Engineer: The binder covers one face of a small protein, made of neighboring strands, the loops beside them, a helix edge and the tail near the C-terminus. The target is ThiS, the thiamine biosynthesis protein, from bacterium B17.
Target sequence: MKLVVNGNQYEHNGEGTISSLLGELQIECTKAAVMVNDSVVKRDQHSSAGLKPGDRVEILTFAAGG
The binder is an antibody Fv, one heavy and one light variable domain.
Starting design: VH: QVQLQQPGAELVQPGTSVRLSCKASGYTFTDYAMHWVKQRPGQGLEWIGEINPDSGNTNYNEKFKTKATLTVDKSSSTAYMQLSSLTSEDSAVYYCTRSDKLGRFFPYWGQGTLVTVSA VL: DIQMTQSPASLSASVGETVTITCRASGNVGLYLAWYQQKQGKSPQLLVYNLDFLADGVPSRFSGSESGTQYSLKINSLQPEDFGSYYCQHYRSGRWTFGSGTKLELK

The two are predicted to dock like this:
């Protein structure tokens, strides 16, 4: 399905859950915060929450150097 | 260990300018945005602006566009903020703070410089 | 610009109590929210980033949450070291705006 991930067109080829999207992107599920269509999706819902074609997904991770 | 070193205090006269320094260590200086924050005594925090140390590009809070000028010296890993045309409203603690790698929140703070503009 | 209205401005509580500090945003800041603690005479310290992630070394008695445009910091079982000022901050769309602050005083 086609998504918009962090402002970019993205073709998701997995199960259509947030967890499957994070796995496809090689992002650790426990370290990601996710919004779908500007609504926060809590981490305990990432494996059950369904994505739809055209969904806007924002994925935030911690990226501190030092 | 990330460190941001600021002078403790500056005493200045009205109508003059002052340049505040923030010496960074423990990381690659050009990889992270540097931000500046104002706190008047007994009051809250105000964001002044940011500078990308690699490009020198700045982004200012509109309130501070004519008050503050942000620069860097890459060779000494030092960020600077110049405050111009000082008044009593400028008496405050000024913090430098480093963003996370994506330029969002502030995990590292200097100890702040207390600027006192004498009457 | 999205404004952050923080409440209460001050709060007194006893050791062992649970308190909640709130920020109301004038628009949707989503996940782009942090909380800072500032003890008297010290620099602010990051407590919570990206809505509900605890910064390193922050005890699990702290938690962040949201409901619509209202954002909350909850402190369970207050300890003596928790007194000080607390600030929310959004960082959405190239803007950084702090809340007005909450001064937490232990009884």
């Amino acid at each position: 399905m086609k998504l918009v991930v962090n402002g970019n067109q993205y073709e998701h080829n997995g199960e259509g859950t947030i967890s499957s999207l994070l796995g496809e992107l090689q992002i650790e599920c426990t370290k990601a915060a996710v919004m779908v269509n500007d609504s926060v999706v809590k981490r305990d819902q990432h494996s059950s929450a369904g994505l739809k074609p055209g969904d806007r997904v924002e994925i935030l991770t911690f990226a501190a150097g030092g | 260990q990330v460190q941001l070193q600021q002078p403790g205090a500056e005493l200045v006269q009205p109508g003059t300018s002052v340049r505040l320094s923030c010496k960074a260590s423990g990381y690659t200086f050009t990889d992270y945005a540097m931000h500046w924050v104002k706190q008047r005594p007994g009051q809250g925090l105000e964001w002044i602006g940011e500078i990308n140390p690699d490009s020198g590009n700045t982004n200012y809070n509109e309130k501070f566009k004519t008050k503050a000028t942000l620069t860097v010296d890459k060779s000494s890993s030092t960020a600077y903020m110049q405050l111009s045309s000082l008044t009593s409203e400028d008496s405050a603690v000024y913090y430098c703070t480093r963003s996370d790698k994506l330029g969002r929140f502030f995990p590292y703070w200097g100890q702040g410089t207390l600027v006192t503009v004498s009457a | 610009d999205i404004q952050m209205t923080q409440s209460p401005a001050s709060l007194s509580a006893s050791v062992g109590e649970t308190v909640t500090i709130t920020c109301r945003a004038s628009g949707n800041v989503g996940l782009y929210l942090a909380w800072y603690q500032q003890k008297q005479g010290k620099s602010p310290q990051l407590l919570v980033y990206n809505l509900d992630f605890l910064a390193d070394g922050v005890p699990s008695r702290f938690s962040g949450s949201e409901s619509g445009t209202q954002y909350s910091l909850k402190i369970n079982s207050l300890q003596p070291e928790d007194f000080g000022s607390y600030y929310c901050q959004h960082y959405r769309s190239g803007r950084w705006t702090f809340g007005s602050g909450t001064k937490l005083e232990l009884k």
What does this surface offer?

Analyst: A greasy center with charges around it. In the starting model, L:L31 lies against the target's A33, V34, M35, V40 and L60, while L:L51 also touches V40. L:D52 forms a salt bridge with the target's R43, and L:R92 forms one with D38. The heavy chain's third loop covers the tail, around F62 and A63. Prefixes H: and L: mark binder residues, numbered sequentially along each chain; residues without a prefix are the target's. Everything here, poses and binding outcomes alike, is computed from predicted structures, not measured in a laboratory.

Engineer: Round one pairs L:L31Y, in CDR-L1, with L:F53H, in CDR-L2. What happens?

Analyst: The pair is expected to be a weaker binder, so the parent stays. L:L31 fills the greasy center, and L:F53 covers the target's T30 to A33 and R43. The model settles on no reliable placement for either new side chain. Both are more polar than what they replace, which may suit these contacts poorly, but the two effects can't be separated.

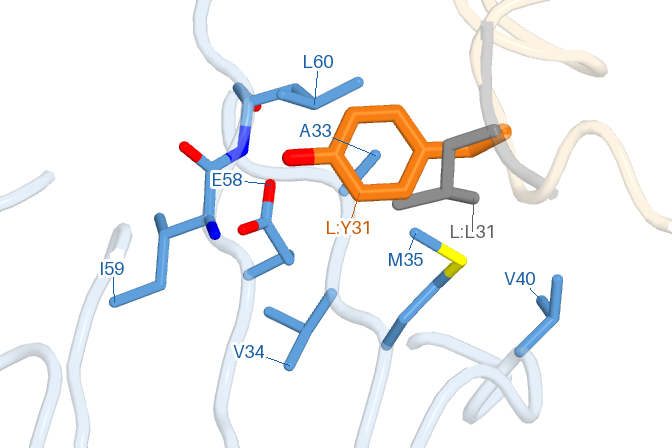
L:L31Y laid onto the earlier design's pose, with the target's A33, V34, M35, V40, E58, I59 and L60 (old side chain gray, new one orange, target blue). Throughout, dashed lines are the polar contacts of just the one model drawn; the text goes by what most predictions agree on, which may be fewer bonds.

Engineer: Next is H:L102I, in CDR-H3. Does the branched side chain matter?

Analyst: Hardly: it is expected to bind about as well, and the parent is kept. H:L102 rests on the target's A63, whereas H:I102 makes no lasting contact. That contact probably contributes little, since losing it costs almost nothing.

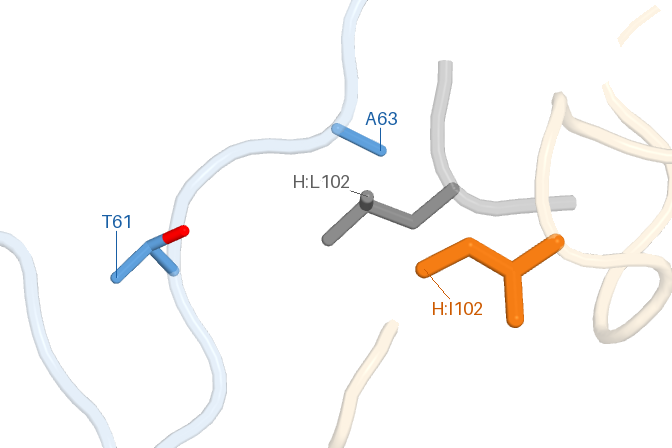
H:L102I beside the target's T61 and A63.

Engineer: Now two replacements on different chains, H:K101E in CDR-H3 and L:D52Y in CDR-L2.

Analyst: Together they are expected to make a weaker binder, and neither is carried forward. H:K101 touches A63 and shares a backbone-to-backbone hydrogen bond with it; L:D52 holds its salt bridge to the target's R43. Neither new residue is placed with confidence. Tyrosine lacks the negative charge for that salt bridge, a likely part of the loss, though H:K101E may contribute too.

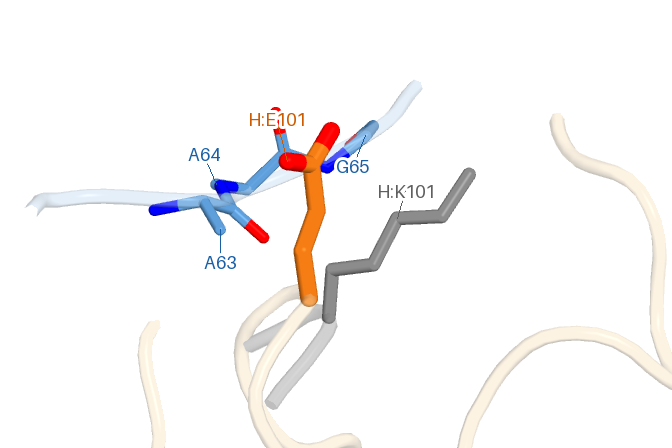
H:K101E laid onto the earlier design's pose, with the target's A63, A64 and G65.

Engineer: What about L:Y32K, in CDR-L1?

Analyst: This is expected to be a weaker binder, so the parent is unchanged. L:Y32 packs against the target's M35 and L60 and hydrogen-bonds to E58. The lysine finds no dependable position in the model. It could in principle attract the acidic E58, but it has no aromatic ring to cover the greasy neighbors, which may be the larger loss.

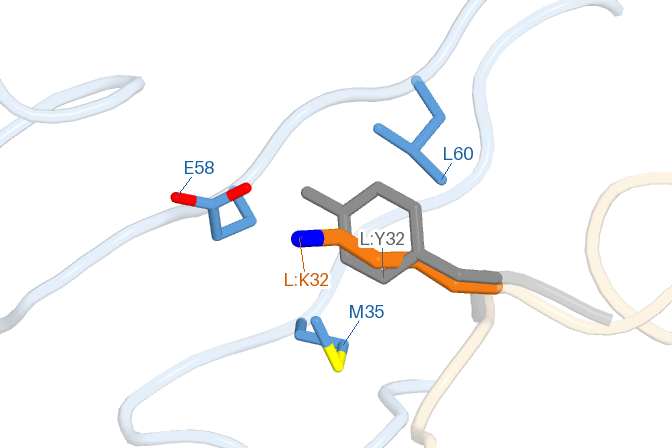
L:Y32K laid onto the earlier design's pose, with the target's M35, E58 and L60.

Engineer: Then L:N28A and L:L31N go in together, both in CDR-L1.

Analyst: The double replacement is expected to be a weaker binder, and the parent holds. L:N28 hydrogen-bonds to the backbone of the target's D38, which alanine's side chain cannot do. L:L31 sits in the greasy center, where a polar asparagine is probably a poor match. Both new residues are left without a trustworthy pose, and the round doesn't show which one matters more.

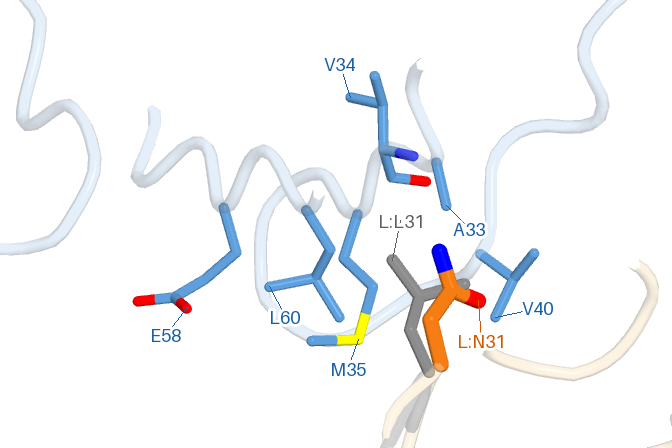
L:L31N laid onto the earlier design's pose, with the target's A33, V34, M35, V40, E58 and L60.

Engineer: H:R98T shortens a long, charged side chain in CDR-H3. Is it missed?

Analyst: Apparently not. The variant is expected to bind about as well as the parent, which remains in place. H:R98 hydrogen-bonds to the backbone of the target's G65; H:T98 has no stable contact. That bond therefore looks dispensable in the model.

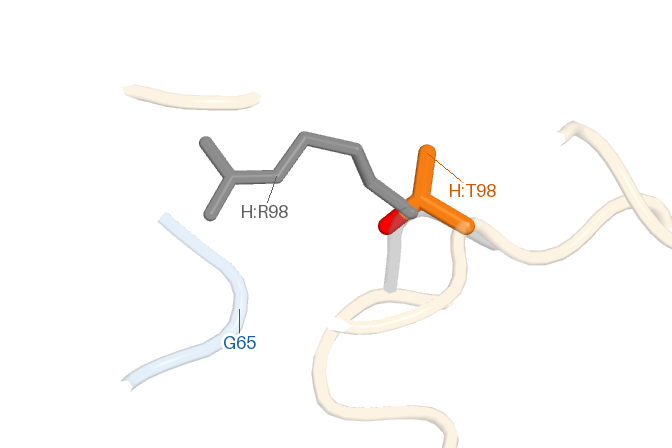
H:R98T beside the target's G65.

Engineer: Back to CDR-L1, with L:Y32G. What if the side chain is simply removed?

Analyst: A weaker binder is expected, and the parent stays. The packing on the target's M35 and L60 and the hydrogen bond to E58 all depend on tyrosine, and glycine has nothing to replace them with. Its own pose is uncertain. With L:Y32K, this makes two different losses of the ring that are both predicted to hurt.

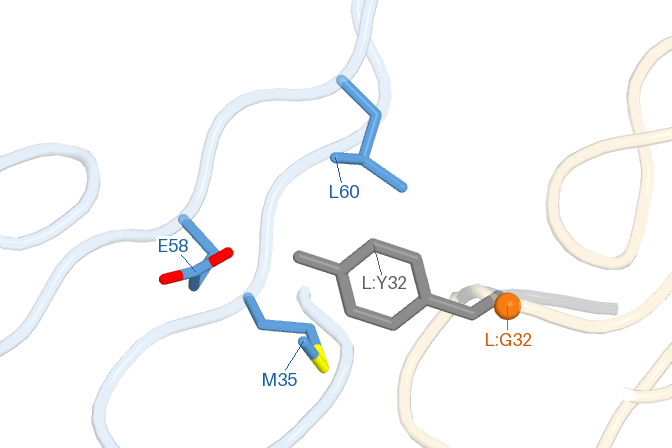
L:Y32G laid onto the earlier design's pose, with the target's M35, E58 and L60.

Engineer: In CDR-L2, L:L51F and L:F53W both add bulk.

Analyst: They are expected to give a weaker binder, so neither is kept. L:L51 touches the target's V40, and L:F53 covers T30 to A33 and R43. The model can't place either larger ring system reliably. Extra size may fit badly here, but at which of the two positions is left open.

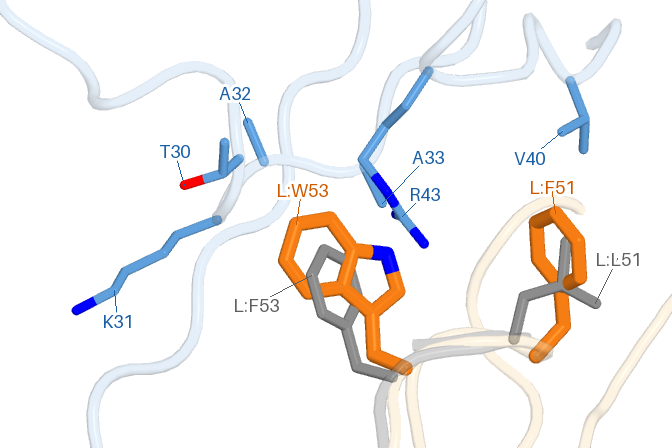
L:L51F and L:F53W laid onto the earlier design's pose, with the target's T30, K31, A32, A33, V40 and R43.

Engineer: H:G103S adds a small hydroxyl group in CDR-H3. Does it find a partner?

Analyst: It does. The variant is expected to be a stronger binder and becomes the parent. H:G103 has no lasting contact, while H:S103 hydrogen-bonds to the backbone of the target's T61. H:D100 and H:P107 now touch F62. In exchange, H:Y32 loses its hydrogen bond to G65, and H:K101 loses its contacts with A63. The new polar contact is a plausible source of the gain.

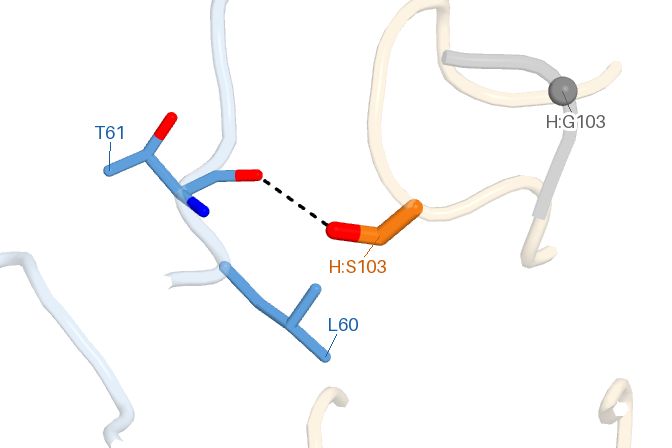
H:G103S, with the old binder laid onto the new pose, beside the target's L60 and T61.

Engineer: L:D52E keeps the negative charge in CDR-L2 and only lengthens the side chain. Is that harmless?

Analyst: No, it is expected to be a much weaker binder, and the parent with H:S103 continues. L:D52 pairs with the target's R43, but the model gives L:E52 no dependable pose. Charge alone seems not to be enough, and the extra length is the likely problem.

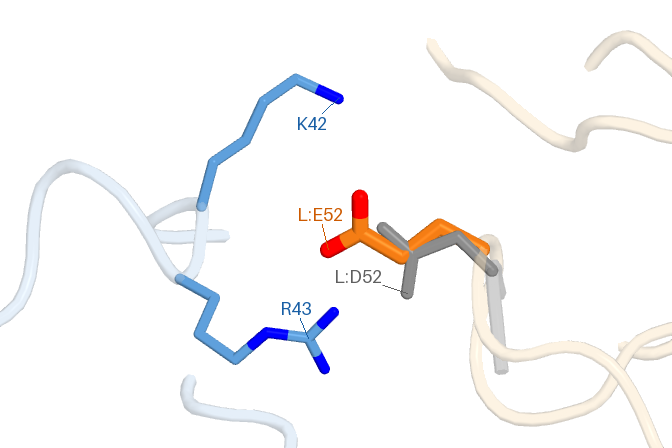
L:D52E beside the target's K42 and R43.

Engineer: Two more replacements in CDR-H3, H:D100L and H:L102Y, are tried as a pair.

Analyst: The pair is expected to be a stronger binder, and both are carried forward. Position H:100 touches the target's F62 before and after, but leucine is greasy where aspartate is charged, probably a better match. H:L102 has only marginal contact with T61, whereas H:Y102 packs on A64 and forms a backbone-to-backbone hydrogen bond with G65. H:S103 also gains hydrogen bonds to the backbone of F62 and A64. H:P107 leaves F62, and L:E66 loses a salt bridge with K42. Credit can't be divided between the two.

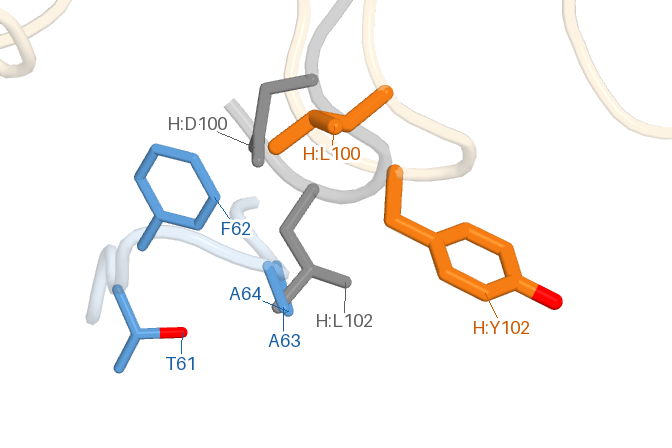
H:D100L and H:L102Y beside the target's T61, F62, A63 and A64.

Engineer: On the light chain, L:G30D in CDR-L1 comes with L:N50Y in CDR-L2.

Analyst: That combination is expected to be a much weaker binder, so the parent is retained. L:G30 only grazes the target's M35 and V40. L:N50 packs on L60 and hydrogen-bonds to the backbone of T61. Neither replacement has a reliable pose. A charged aspartate beside greasy residues is a likely mismatch, and the loss of asparagine's contacts may add to it.

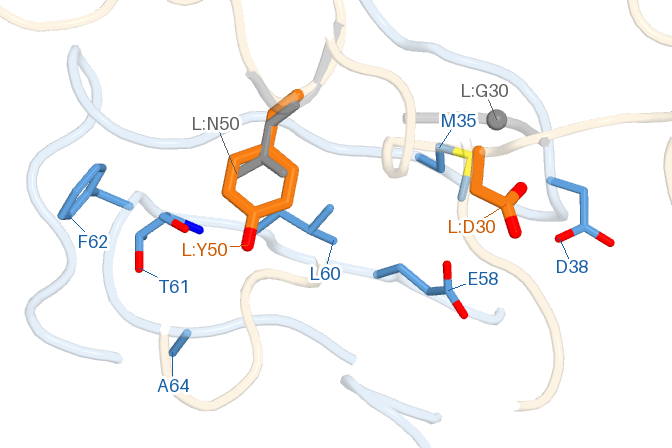
L:G30D and L:N50Y laid onto the earlier design's pose, with the target's M35, D38, E58, L60, T61, F62 and A64.

Engineer: L:L31I returns to the greasy center, this time with another aliphatic side chain.

Analyst: It is expected to be a stronger binder and becomes the parent. Isoleucine keeps all five of leucine's contacts: the target's A33, V34, M35, V40 and L60. L:Y32 gains packing on M35 but loses a hydrogen bond to G66, and H:Y102 loses its own to G65. Staying greasy fits the site, but the contacts don't clearly explain why isoleucine beats leucine.

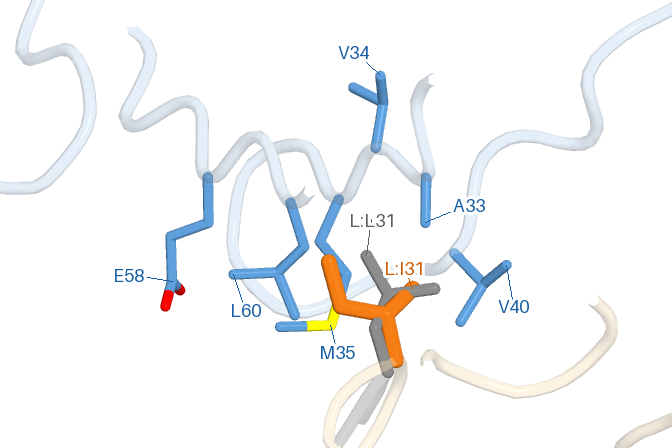
L:L31I beside the target's A33, V34, M35, V40, E58 and L60.

Engineer: And L:L51W with L:D52Q, side by side in CDR-L2?

Analyst: Together they are expected to make a much weaker binder, and the parent stands. L:L51 touches the target's V40 and L:D52 pairs with R43; the model has no firm position for either substitute. Glutamine is uncharged, so it can't form the salt bridge. Tryptophan's bulk may also hurt, but this round can't tell.

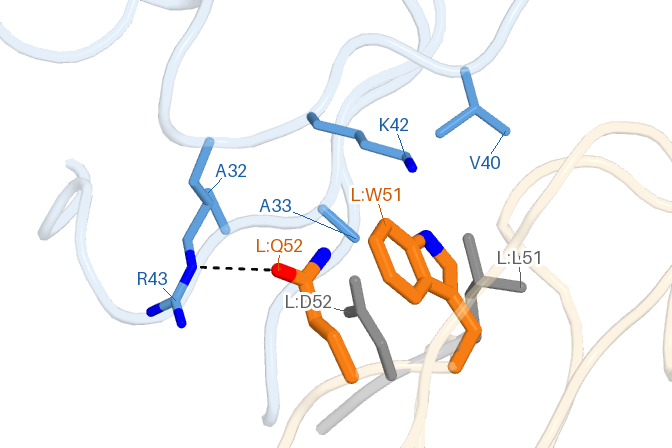
L:L51W and L:D52Q beside the target's A32, A33, V40, K42 and R43.

Engineer: L:L51F is now tested alone. Is phenylalanine tolerated there?

Analyst: It is not: a much weaker binder is expected, and leucine stays. Yet L:F51 still packs on the target's V40. H:P107 regains F62, L:N50 touches A33, and L:E66 gains a hydrogen bond from its backbone to K42, while L:I31 loses only V34. These contacts don't account for so large a drop.

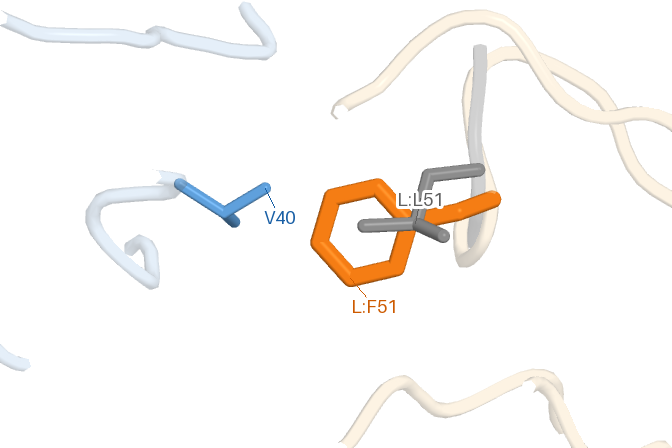
L:L51F beside the target's V40.

Engineer: L:F53L and L:A55V both make modest changes to CDR-L2. Do they help?

Analyst: As a pair they are expected to be a stronger binder, and both join the parent. L:F53 covers the target's T30 to A33 and R43, but L:L53 keeps only K31 and A32. Neither L:A55 nor L:V55 makes a steady contact. With fewer contacts at L:53, the contacts leave the gain unexplained, and its source could be either replacement.

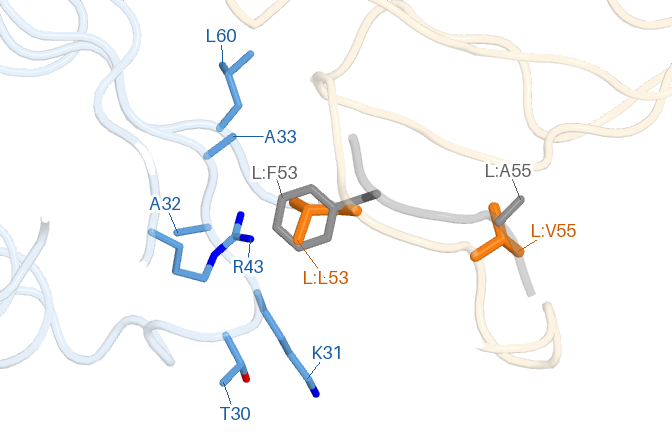
L:F53L and L:A55V beside the target's T30, K31, A32, A33, R43 and L60.

Engineer: H:L100W in CDR-H3 is joined by L:Y49K in the light-chain framework. Both positions face F62.

Analyst: The result is expected to be a much weaker binder, and the parent is kept. H:L100 packs on the target's F62 and A63, and L:Y49 also packs on F62. Neither new side chain is placed confidently. Lysine gives up an aromatic ring for a charge beside a greasy residue, a probable cost, though tryptophan's share is unknown.

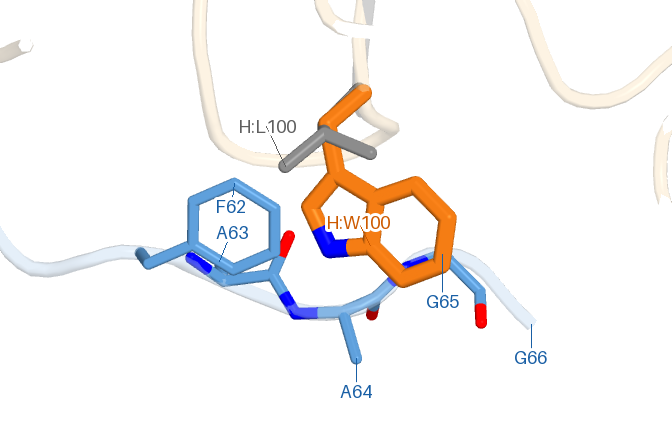
H:L100W laid onto the earlier design's pose, with the target's F62, A63, A64, G65 and G66.

Engineer: Where does that leave the design?

Analyst: The parent now stands as the overall best.
Final design: VH: QVQLQQPGAELVQPGTSVRLSCKASGYTFTDYAMHWVKQRPGQGLEWIGEINPDSGNTNYNEKFKTKATLTVDKSSSTAYMQLSSLTSEDSAVYYCTRSLKYSRFFPYWGQGTLVTVSA VL: DIQMTQSPASLSASVGETVTITCRASGNVGIYLAWYQQKQGKSPQLLVYNLDLLVDGVPSRFSGSESGTQYSLKINSLQPEDFGSYYCQHYRSGRWTFGSGTKLELK
It carries H:D100L, H:L102Y, H:G103S, L:L31I, L:F53L and L:A55V, and is expected to be a much stronger binder than the starting design.

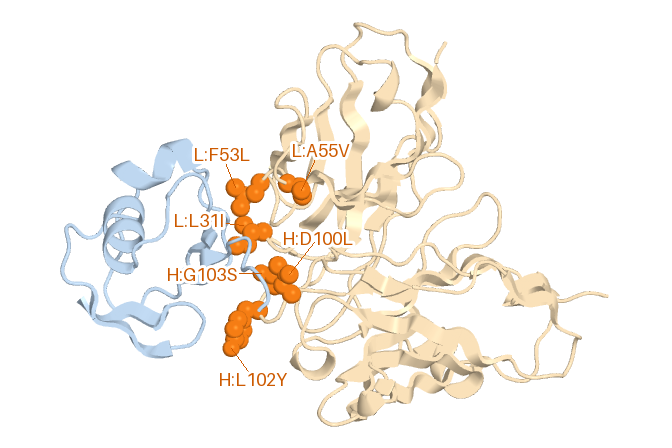
The whole final complex, with the target pale blue, the binder pale orange and the side chains that differ from the start as orange spheres.

Engineer: So what does this target want from a binder?

Analyst: At the greasy center, the predictions favor an aliphatic side chain at L:31, with isoleucine ahead of leucine. Tyrosine and asparagine fare worse there, though each was tested with a second replacement. L:32 needs its tyrosine, which covers M35 and L60 and reaches E58; lysine and glycine each fail alone.

At the charged edge, L:52 should stay aspartate, facing R43. Even glutamate is predicted to be much weaker, and the uncharged substitutes lose too, though only in pairs. L:51 should stay leucine: phenylalanine alone is costly, and larger aromatics bring no benefit in any combination.

Along the tail, serine at H:103 is favored by itself. Leucine at H:100 and tyrosine at H:102 are favored as a pair, while H:98 tolerates the loss of its arginine. Leucine at L:53 is supported only together with valine at L:55.

Keeping L:N28, L:N50 and L:Y49 is the cautious choice, since they hold contacts in the final model and were replaced only alongside other residues. H:F105, L:E66 and L:R92 also touch the target but were never varied, so their importance remains open. Above all, the predictions advise against polar groups in the greasy center, bulk at L:51 and any change to the aspartate facing R43.